Target, a cytoplasmic protein from the *Bacillus cereus* group: MTETIKWIPIEITYKGEQEVEEFKKTIELFNAKKKERASLVEKFKGIQMFMVKKMFDYNGLRDAKSNMALDVYINDYTKNCDVKDIWIMQESMKDLMNTKIDMKRLETEIDALQDKIIKHGWMRYL
Starting binder, a 65-residue minibinder: MSDKEEKAFEFIEKRYGHFIDDLVDLIVEEFRKYNKIDDDDEDKLKESARKALIRMMARFYLYYN

Backbone model:
Amino acid sequence: MTETIKWIPIEITYKGEQEVEEFKKTIELFNAKKKERASLVEKFKGIQMFMVKKMFDYNGLRDAKSNMALDVYINDYTKNCDVKDIWIMQESMKDLMNTKIDMKRLETEIDALQDKIIKHGWMRYL
Amino acid sequence: MSDKEEKAFEFIEKRYGHFIDDLVDLIVEEFRKYNKIDDDDEDKLKESARKALIRMMARFYLYYN
């Protein structure tokens, strides 16, 4: 017996229509979650760059400190920034952590949808 | 350094250490746009910056929690 192809004209039956519809919904959800995760990756990078720029703006590094060691620069920031700036940095770290948690949840969901597609052999419909 | 300060440092490091490591790498990249960092000193500078940031957050955490 050959494992022949399955390029068989699929007569549309109630059961076959349900499988195609489930496949379409699965692909739509997979693509939507990938797009959502990509958006969170950009948010994560944006928060990181906000934090970097806040430290440089605080000390004016671009204007004055071309030969200053990074160690001295960071220690000046951590000693001289006020409580509001420290609070902003802490809230930004919380935002990074929460964003990463959401990214990891989406990774798990995306992987599950991909496994579902592979397990049912739905790659043949792509 | 007090026992409370050491425990706060460890808490911040455990909770946020990965994000602080990434932030230090980005700070070094930004700093290099205007300065030359000696390659032999880069790891030492990164570790010192890392500790300074953790200490800043740990002191804030202790004061307000």
């Amino acid at each position: 017996m050959t494992e022949t192809i399955k390029w068989i004209p699929i007569e549309i039956t109630y059961k076959g229509e349900q499988e195609v519809e489930e496949f379409k919904k699965t692909i739509e959800l997979f693509n939507a979650k990938k797009k959502e995760r990509a958006s969170l990756v950009e948010k994560f990078k944006g928060i990181q760059m906000f934090m970097v720029k806040k430290m440089f703006d605080y000390n004016g590094l671009r204007d004055a400190k071309s030969n200053m060691a990074l160690d001295v620069y960071i220690n000046d920031y951590t000693k001289n920034c006020d409580v509001k700036d420290i609070w902003i940095m802490q809230e930004s770290m919380k935002d990074l952590m929460n964003t990463k948690i959401d990214m990891k949840r989406l990774e798990t969901e995306i992987d599950a949808l991909q496994d579902k597609i592979i397990k049912h052999g739905w790659m043949r419909y792509l | 350094m007090s026992d409370k300060e050491e425990k706060a440092f460890e808490f911040i490091e455990k909770r946020y250490g990965h994000f602080i490591d990434d932030l230090v790498d980005l700070i070094v990249e930004e700093f290099r746009k205007y300065n030359k960092i000696d390659d032999d000193d880069e790891d030492k500078l990164k570790e010192s910056a890392r500790k300074a940031l953790i200490r800043m957050m740990a002191r804030f955490y202790l004061y307000y929690n």

The binding site is mostly helical and rich in greasy side chains, among them the target's Phe44, Met51, Met55, Leu70, Ile86, Met93 and Met97. Polar and charged residues such as Gln48, Arg62, Asp71, Lys94 and Lys100 are scattered among them, and a loop around Ser66 to Ala69 adds exposed backbone. The binder meets this surface with two helices joined by a short loop. All structures and outcomes here were computed, not measured in the lab. Each mutant was built on the baseline, the best design so far, and replaced it only if predicted to be better.

The first mutant was D22Y/V28I, both on the binder's first helix. Asp22 only grazed the target's Gln48, while Val28 sat against Leu70. Swap in D22Y/V28I and the result was predicted to be a far weaker binder. The model gave no trustworthy pose, so there are no new contacts to read. The bulk of Tyr22 may have been hard to fit, but the pair leaves that open.

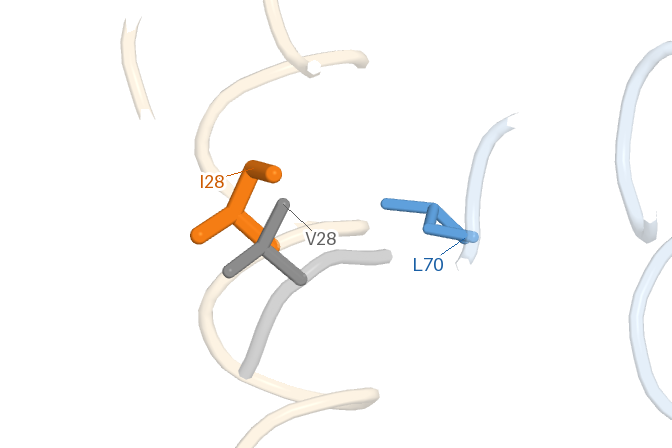
Close-up of V28I, with the old side chain in gray, the new one in orange and the target's Leu70 in blue. The close-ups each come from a single predicted structure, whose polar contacts are dashed; the text counts only contacts that most of the models share.

Next came R15Y/L53F. Arg15, on helix 1, packed against the target's Met97, and Leu53, on helix 2, lightly touched Met55 and Thr78. Against the target, R15Y/L53F made for a worse binder, by prediction. Phe53 gained fuller contact with Met55 and Met89, but Tyr15 merely skimmed Met97, and the binder's Leu23 let go of Met55. The larger ring may have gained its contacts at a neighbor's expense.

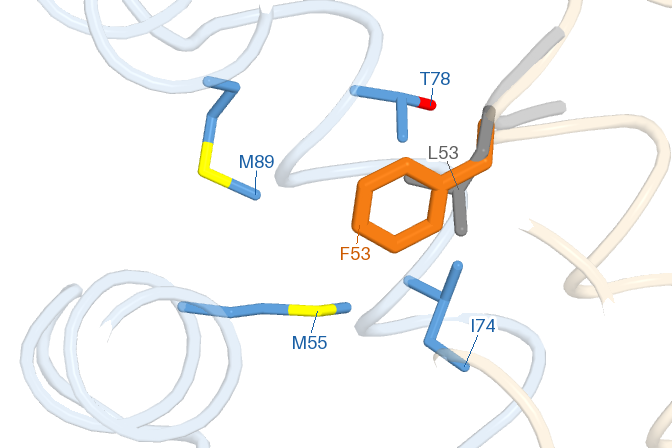
Close-up of L53F beside the target's Met55, Ile74, Thr78 and Met89.

The L23V/N35L mutant changed helix 1 and the loop. Leu23 packed on the target's Met51 and Met55; Asn35 packed on Ser66 and its side chain hydrogen-bonded to the backbone of Asn67. Set against the baseline, the variant's predicted binding was inferior. Val23 kept only Met51, Leu35 just brushed Met68, and binder Ser48 lost its hydrogen bond to Asp71. Leucine's side chain cannot hydrogen-bond, which probably contributed.

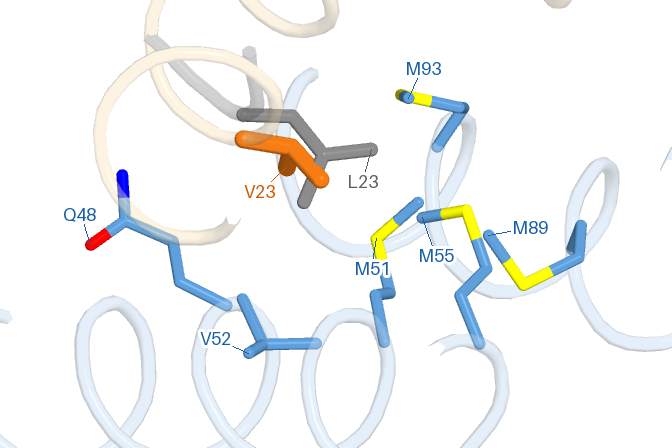
Close-up of L23V near the target's Gln48, Met51, Val52, Met55, Met89 and Met93.

L26I/L53E followed. Leu26 lay on the target's Gln48, and Leu53 still had its light contacts with Met55 and Thr78. Following L26I/L53E, the binder was predicted to bind the target much more weakly. Ile26 kept Gln48 and added Val52, while Glu53 packed on Met55 and hydrogen-bonded to Tyr77. Elsewhere, contacts were both won and lost. Placing a charge beside greasy Met55 may have been costly, but the contacts alone don't account for so large a drop.

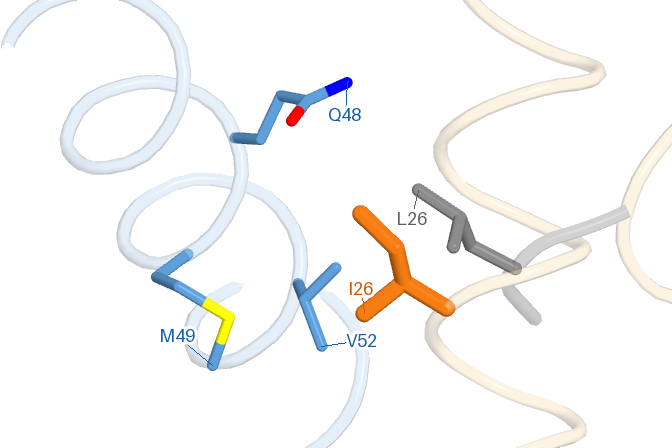
Close-up of L26I with the target's Gln48, Met49 and Val52.

In F19T/R59M, the first residue was a major anchor: Phe19 packed on the target's Phe44, Leu96, Met97 and Lys100. Arg59, on helix 2, had slight contact with Thr78. Swap in F19T/R59M and the binder ended up far weaker, according to the prediction. No dependable pose came back. Threonine is smaller and more polar than phenylalanine, so it was probably a poor match for this largely greasy patch.

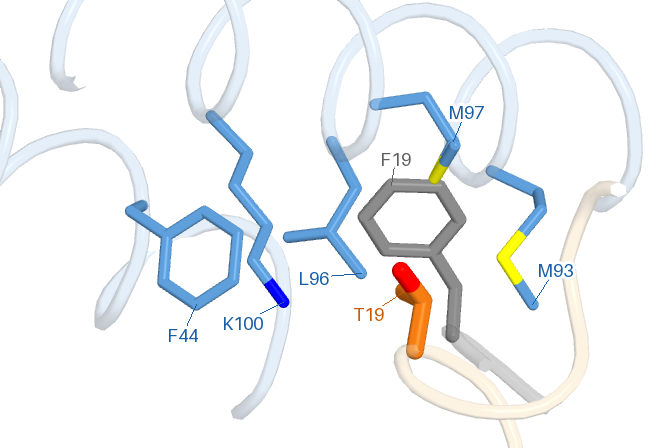
Close-up of F19T around the target's Phe44, Met93, Leu96, Met97 and Lys100.

The Y34Q/M56V mutant altered Tyr34, which packed on the target's Arg62, and Met56, which packed on Tyr77, Thr78 and Ile86. Against the target, Y34Q/M56V made for a much worse binder in the model. Again the interface could not be placed with confidence. Glutamine has no aromatic ring to offer Arg62, which may have mattered, though the two mutations were not separated.

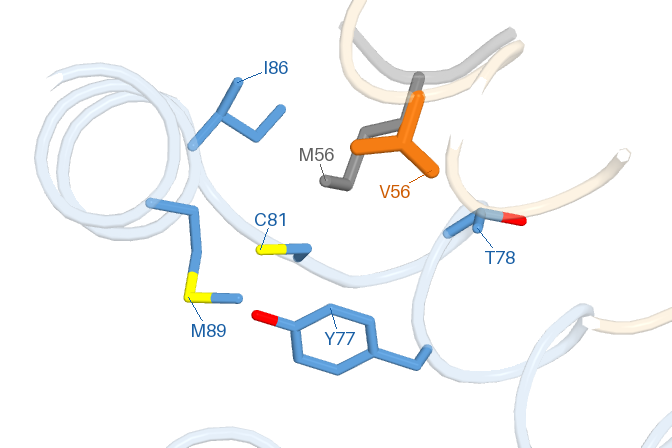
Close-up of M56V with the target's Tyr77, Thr78, Cys81, Ile86 and Met89.

L53R/F60M stayed on helix 2. Leu53 was the lightly touching residue already described, and Phe60 packed on the target's Val83, Ile86, Trp87 and Gln90. Set against the baseline, the variant was predicted to be far inferior. The modelled pose was too uncertain to interpret. Methionine is greasy but not aromatic, so the lost ring may have hurt; Arg53's added charge is another candidate.

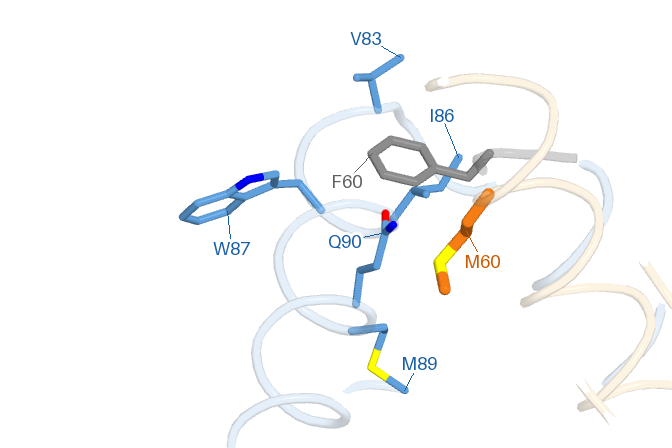
Close-up of F60M near the target's Val83, Ile86, Trp87, Met89 and Gln90.

R15D/I20V returned to helix 1, where Arg15 packed on the target's Met97 and Ile20 on Met93. Following R15D/I20V, the binder was predicted to bind about as strongly as before. Asp15 hardly reached Met97 and Val20 had no lasting contact. Meanwhile Leu23 exchanged Met55 for Gln48, Ile27 added Val52, Leu45 exchanged Asp71 for Leu70, and Ser48 lost its hydrogen bond to Asp71. Gains and losses may have roughly balanced. The baseline did not change.

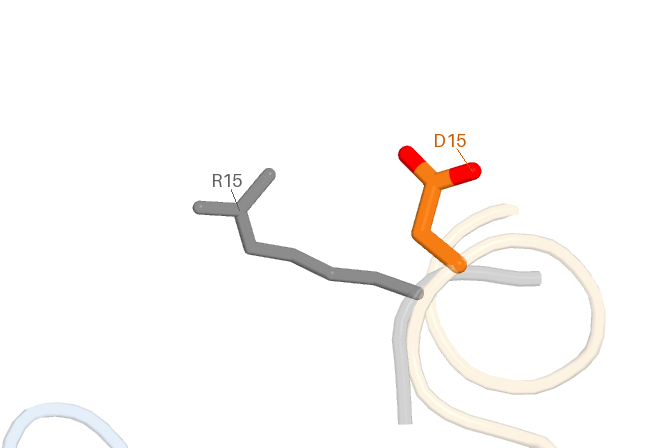
Close-up of R15D, with the old binder laid onto the new pose and no target residue close enough to be drawn.

H18S/Y64T touched both helices. His18 had no steady partner on the target, and Tyr64 packed on Val83. Swap in H18S/Y64T and the binder ended up stronger, by prediction. Yet neither Ser18 nor Thr64 held a steady contact, and Leu23 lost Met55, so the contacts don't explain the gain. Both mutations entered the baseline.

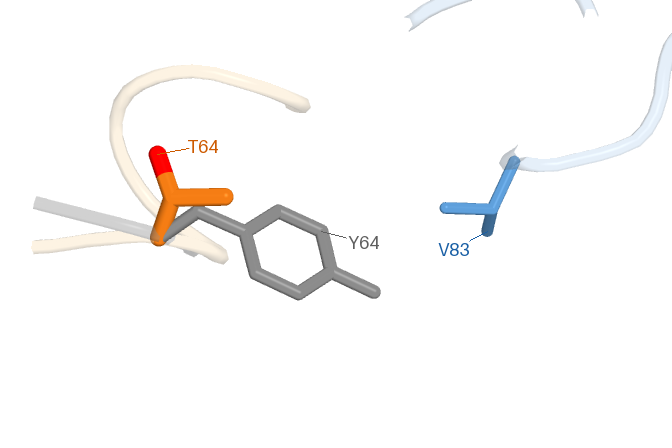
Close-up of Y64T beside the target's Val83.

F31Y/N35H came next. Phe31 packed on the target's Phe56 and Leu70, and Asn35 now had only faint contact with Lys65 and Ser66. Against the target, F31Y/N35H made for an essentially unchanged binder in the prediction. Tyr31 kept both partners, and its side chain hydrogen-bonded to the backbone of Met68 and Leu70. His35 packed on Ser66, Glu30 formed a salt bridge with Arg62, and Tyr34 packed on and hydrogen-bonded to Arg62. Why these additions brought no predicted gain is unclear. Phe31 and Asn35 stayed in the baseline.

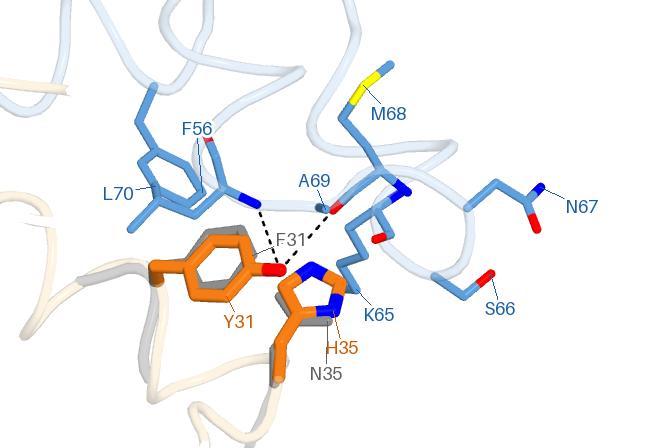
Close-up of F31Y/N35H with the target's Phe56, Lys65, Ser66, Asn67, Met68, Ala69 and Leu70.

R15E/N35H replaced Arg15, still packed on the target's Met97, and the lightly placed Asn35. Set against the baseline, the variant's predicted binding was inferior. Glu15 only skimmed Met97, while His35 packed on Leu61, Tyr34 on Arg62 and Leu53 on Ile74. Weaker contact at Met97 may have hurt, but R15D weakened it too without a clear penalty, so the cause is unsettled.

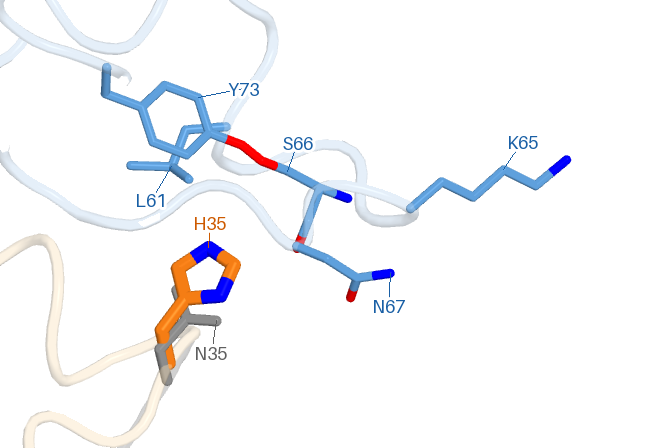
Close-up of N35H near the target's Leu61, Lys65, Ser66, Asn67 and Tyr73.

The I27M/F31Y mutant changed two neighbors on helix 1. Ile27 packed on the target's Met55, Phe56 and Ile74; Phe31 packed on Phe56 and Leu70. Following I27M/F31Y, the binder was predicted to bind the target more strongly. Met27 kept its partners and added Val52 and Leu70. Tyr31 kept its own and gained a side-chain hydrogen bond to the backbone of Met68. A longer greasy side chain at 27 plausibly suits this surface, though the credit is shared. Both mutations were carried forward.

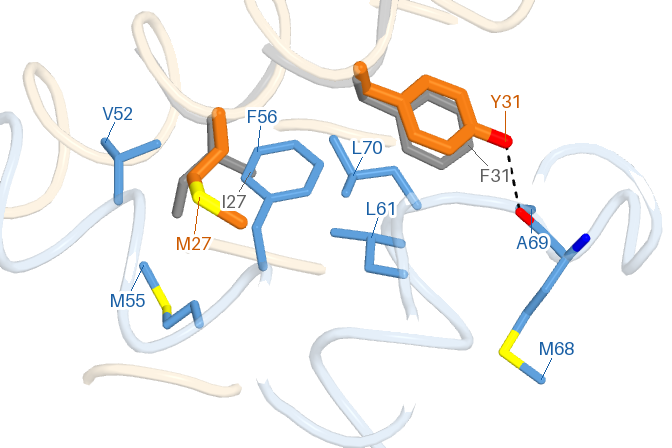
Close-up of I27M/F31Y with the target's Val52, Met55, Phe56, Leu61, Met68, Ala69 and Leu70.

M27W/M57W tested tryptophan on each helix. Met27 had the five partners just described, and Met57 packed on the target's Gln90 and Met93. Swap in M27W/M57W and the binder ended up weaker, as predicted by the model. Trp27 touched Met55, Leu70 and Tyr73, but lost Val52, Phe56 and Ile74. Trp57 reached Met51, Met89 and Met93. Val28 lost Leu70 and Glu30 lost Val52, perhaps because the bulky rings disturbed their surroundings.

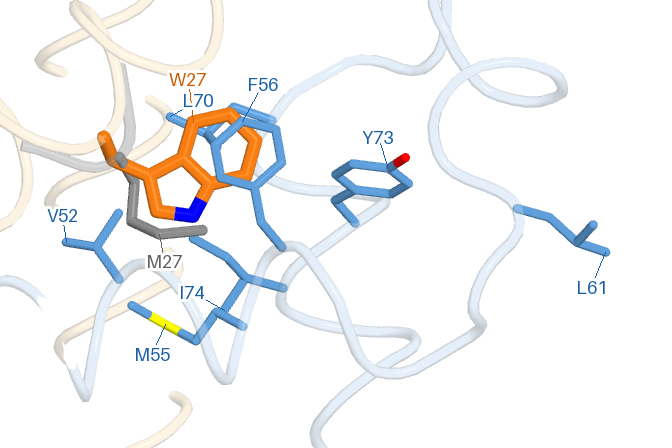
Close-up of M27W around the target's Val52, Met55, Phe56, Leu61, Leu70, Tyr73 and Ile74.

F19V/M56S revisited two positions. Phe19 packed on the target's Phe44, Leu96, Met97 and Lys100, and Met56 on Tyr77, Thr78 and Ile86. Against the target, F19V/M56S made for a better binder, by prediction. Val19 kept all four partners, and Ser56 packed on and hydrogen-bonded to Thr78. Nearby, Ser18 hydrogen-bonded to Lys100, and Asp22 packed on Phe44 and formed a salt bridge with Lys100. That pairing of opposite charges may have helped. Both mutations joined the baseline.

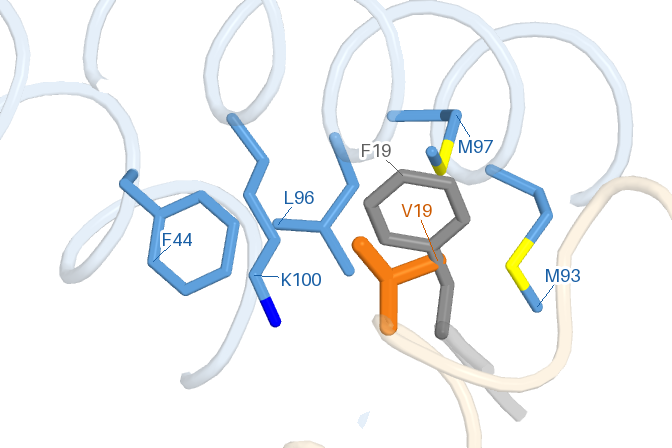
Close-up of F19V with the target's Phe44, Met93, Leu96, Met97 and Lys100.

In A49Y/F60N, Ala49 packed on the target's Leu70, while Phe60 now covered Tyr77, Thr78, Cys81, Ile86, Met89 and Gln90. Set against the baseline, the variant was predicted to be far inferior. Tyr49 added Ile74, but Asn60 kept only Ile86 and Gln90, with a hydrogen bond to the latter. A small polar side chain probably could not replace the large aromatic one.

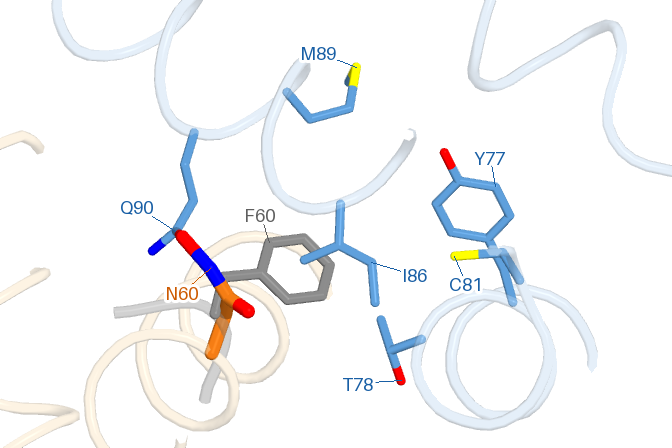
Close-up of F60N near the target's Tyr77, Thr78, Cys81, Ile86, Met89 and Gln90.

Y16M/L45F took Tyr16, packed on the target's Met93, Lys94 and Met97, and Leu45, packed on Leu70. Following Y16M/L45F, the binder was predicted to bind more weakly. Met16 retained only Met93. Phe45 added Ala69, as did Tyr31, but Leu23 lost Met93. Losing the aromatic ring at 16 may have cost more than Phe45 returned.

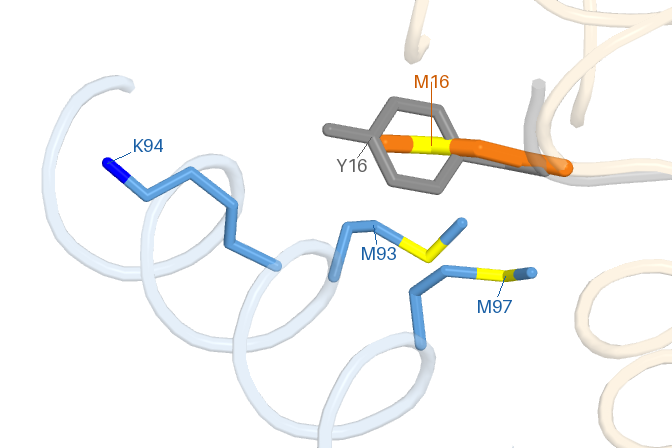
Close-up of Y16M with the target's Met93, Lys94 and Met97.

E6I/L26V paired Glu6, which had no steady target contact, with Leu26, which packed on the target's Gln48, Met49 and Val52. Swap in E6I/L26V and the binder ended up much like the baseline, by prediction. Ile6 also found no partner. Val26 lost Met49, and Leu23 lost Met93 and Leu96. The model seemingly tolerated the smaller side chain, but the baseline kept Leu26.

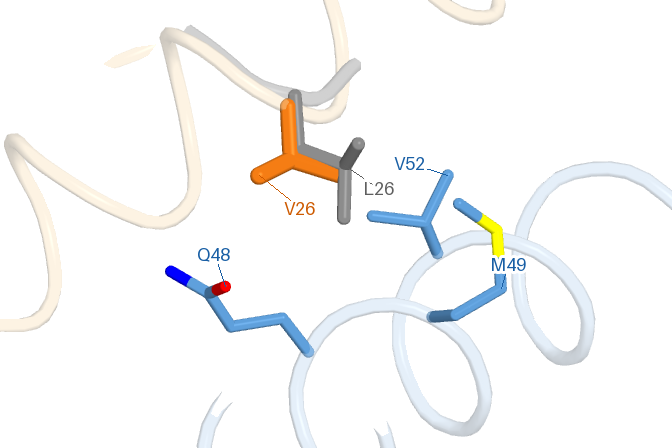
Close-up of L26V beside the target's Gln48, Met49 and Val52.

D22N/F60E changed Asp22, with its packing on the target's Phe44 and salt bridge to Lys100, and Phe60, with its six partners. Against the target, D22N/F60E made for a far worse binder, the model predicted. No reliable pose emerged. Neutral Asn22 cannot form the salt bridge, and Glu60 would bring charge to a largely greasy pocket; either could be to blame.

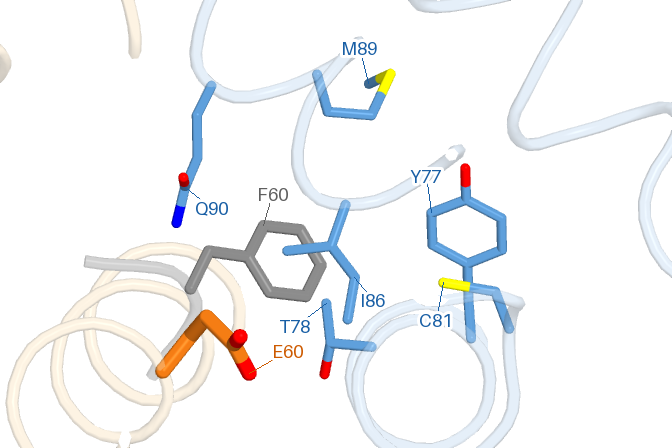
Close-up of F60E around the target's Tyr77, Thr78, Cys81, Ile86, Met89 and Gln90.

L23I/K36S paired Leu23, packed on the target's Gln48, Met51, Met93 and Leu96, with Lys36, a loop residue without a steady contact. Set against the baseline, the variant's predicted binding was indistinguishable. Ile23 lost only Gln48, Ser36 touched nothing steadily, and Leu45 gained Ala69. Isoleucine is as greasy as leucine and similar in size, which fits the small effect.

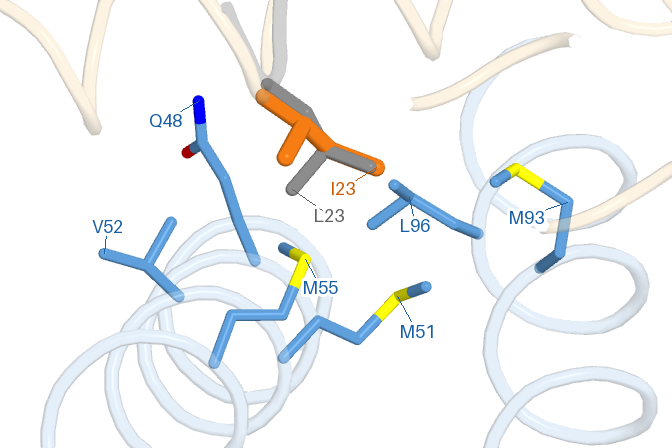
Close-up of L23I with the target's Gln48, Met51, Val52, Met55, Met93 and Leu96.

The best design was therefore the F19V/M56S mutant, which also carries H18S, Y64T, I27M and F31Y. It was predicted to be a far better binder than the start.

Final binder: MSDKEEKAFEFIEKRYGSVIDDLVDLMVEEYRKYNKIDDDDEDKLKESARKALIRSMARFYLYTN

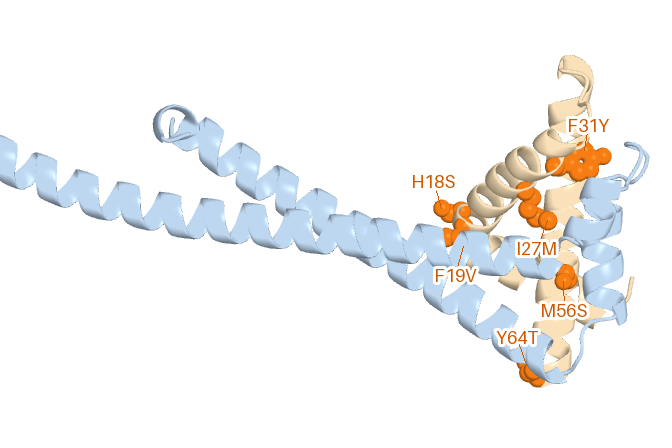
The whole final complex, with the target in pale blue, the binder in pale orange and the side chains that differ from the start as orange spheres.

What does this target want from a binder? The predictions favor a greasy core on two helices, with polar groups where they find partners. On helix 1, position 27 favors a long, flexible methionine over isoleucine or tryptophan, and position 19 a greasy side chain, with valine faring well and threonine badly. Positions 23 and 26 appear to accept modest changes among greasy residues, though some pairs containing them did worse. Tyr16 and Tyr34 are best kept aromatic, and Tyr31 can add a hydrogen bond to the loop's backbone. Asp22 suits Lys100, and both replacements tried there came with large predicted losses.

On helix 2, Phe60 looks like the key anchor: methionine, asparagine and glutamate all appeared in much weaker mutants. Leu53 is best left alone, since phenylalanine, glutamate and arginine all came with losses. Position 56 did well with serine beside Thr78, but not with valine. The things to avoid are charge in the greasy center, lost aromatic rings and oversized side chains where space seems tight. Because every mutant carried two mutations, these remain leanings rather than proofs.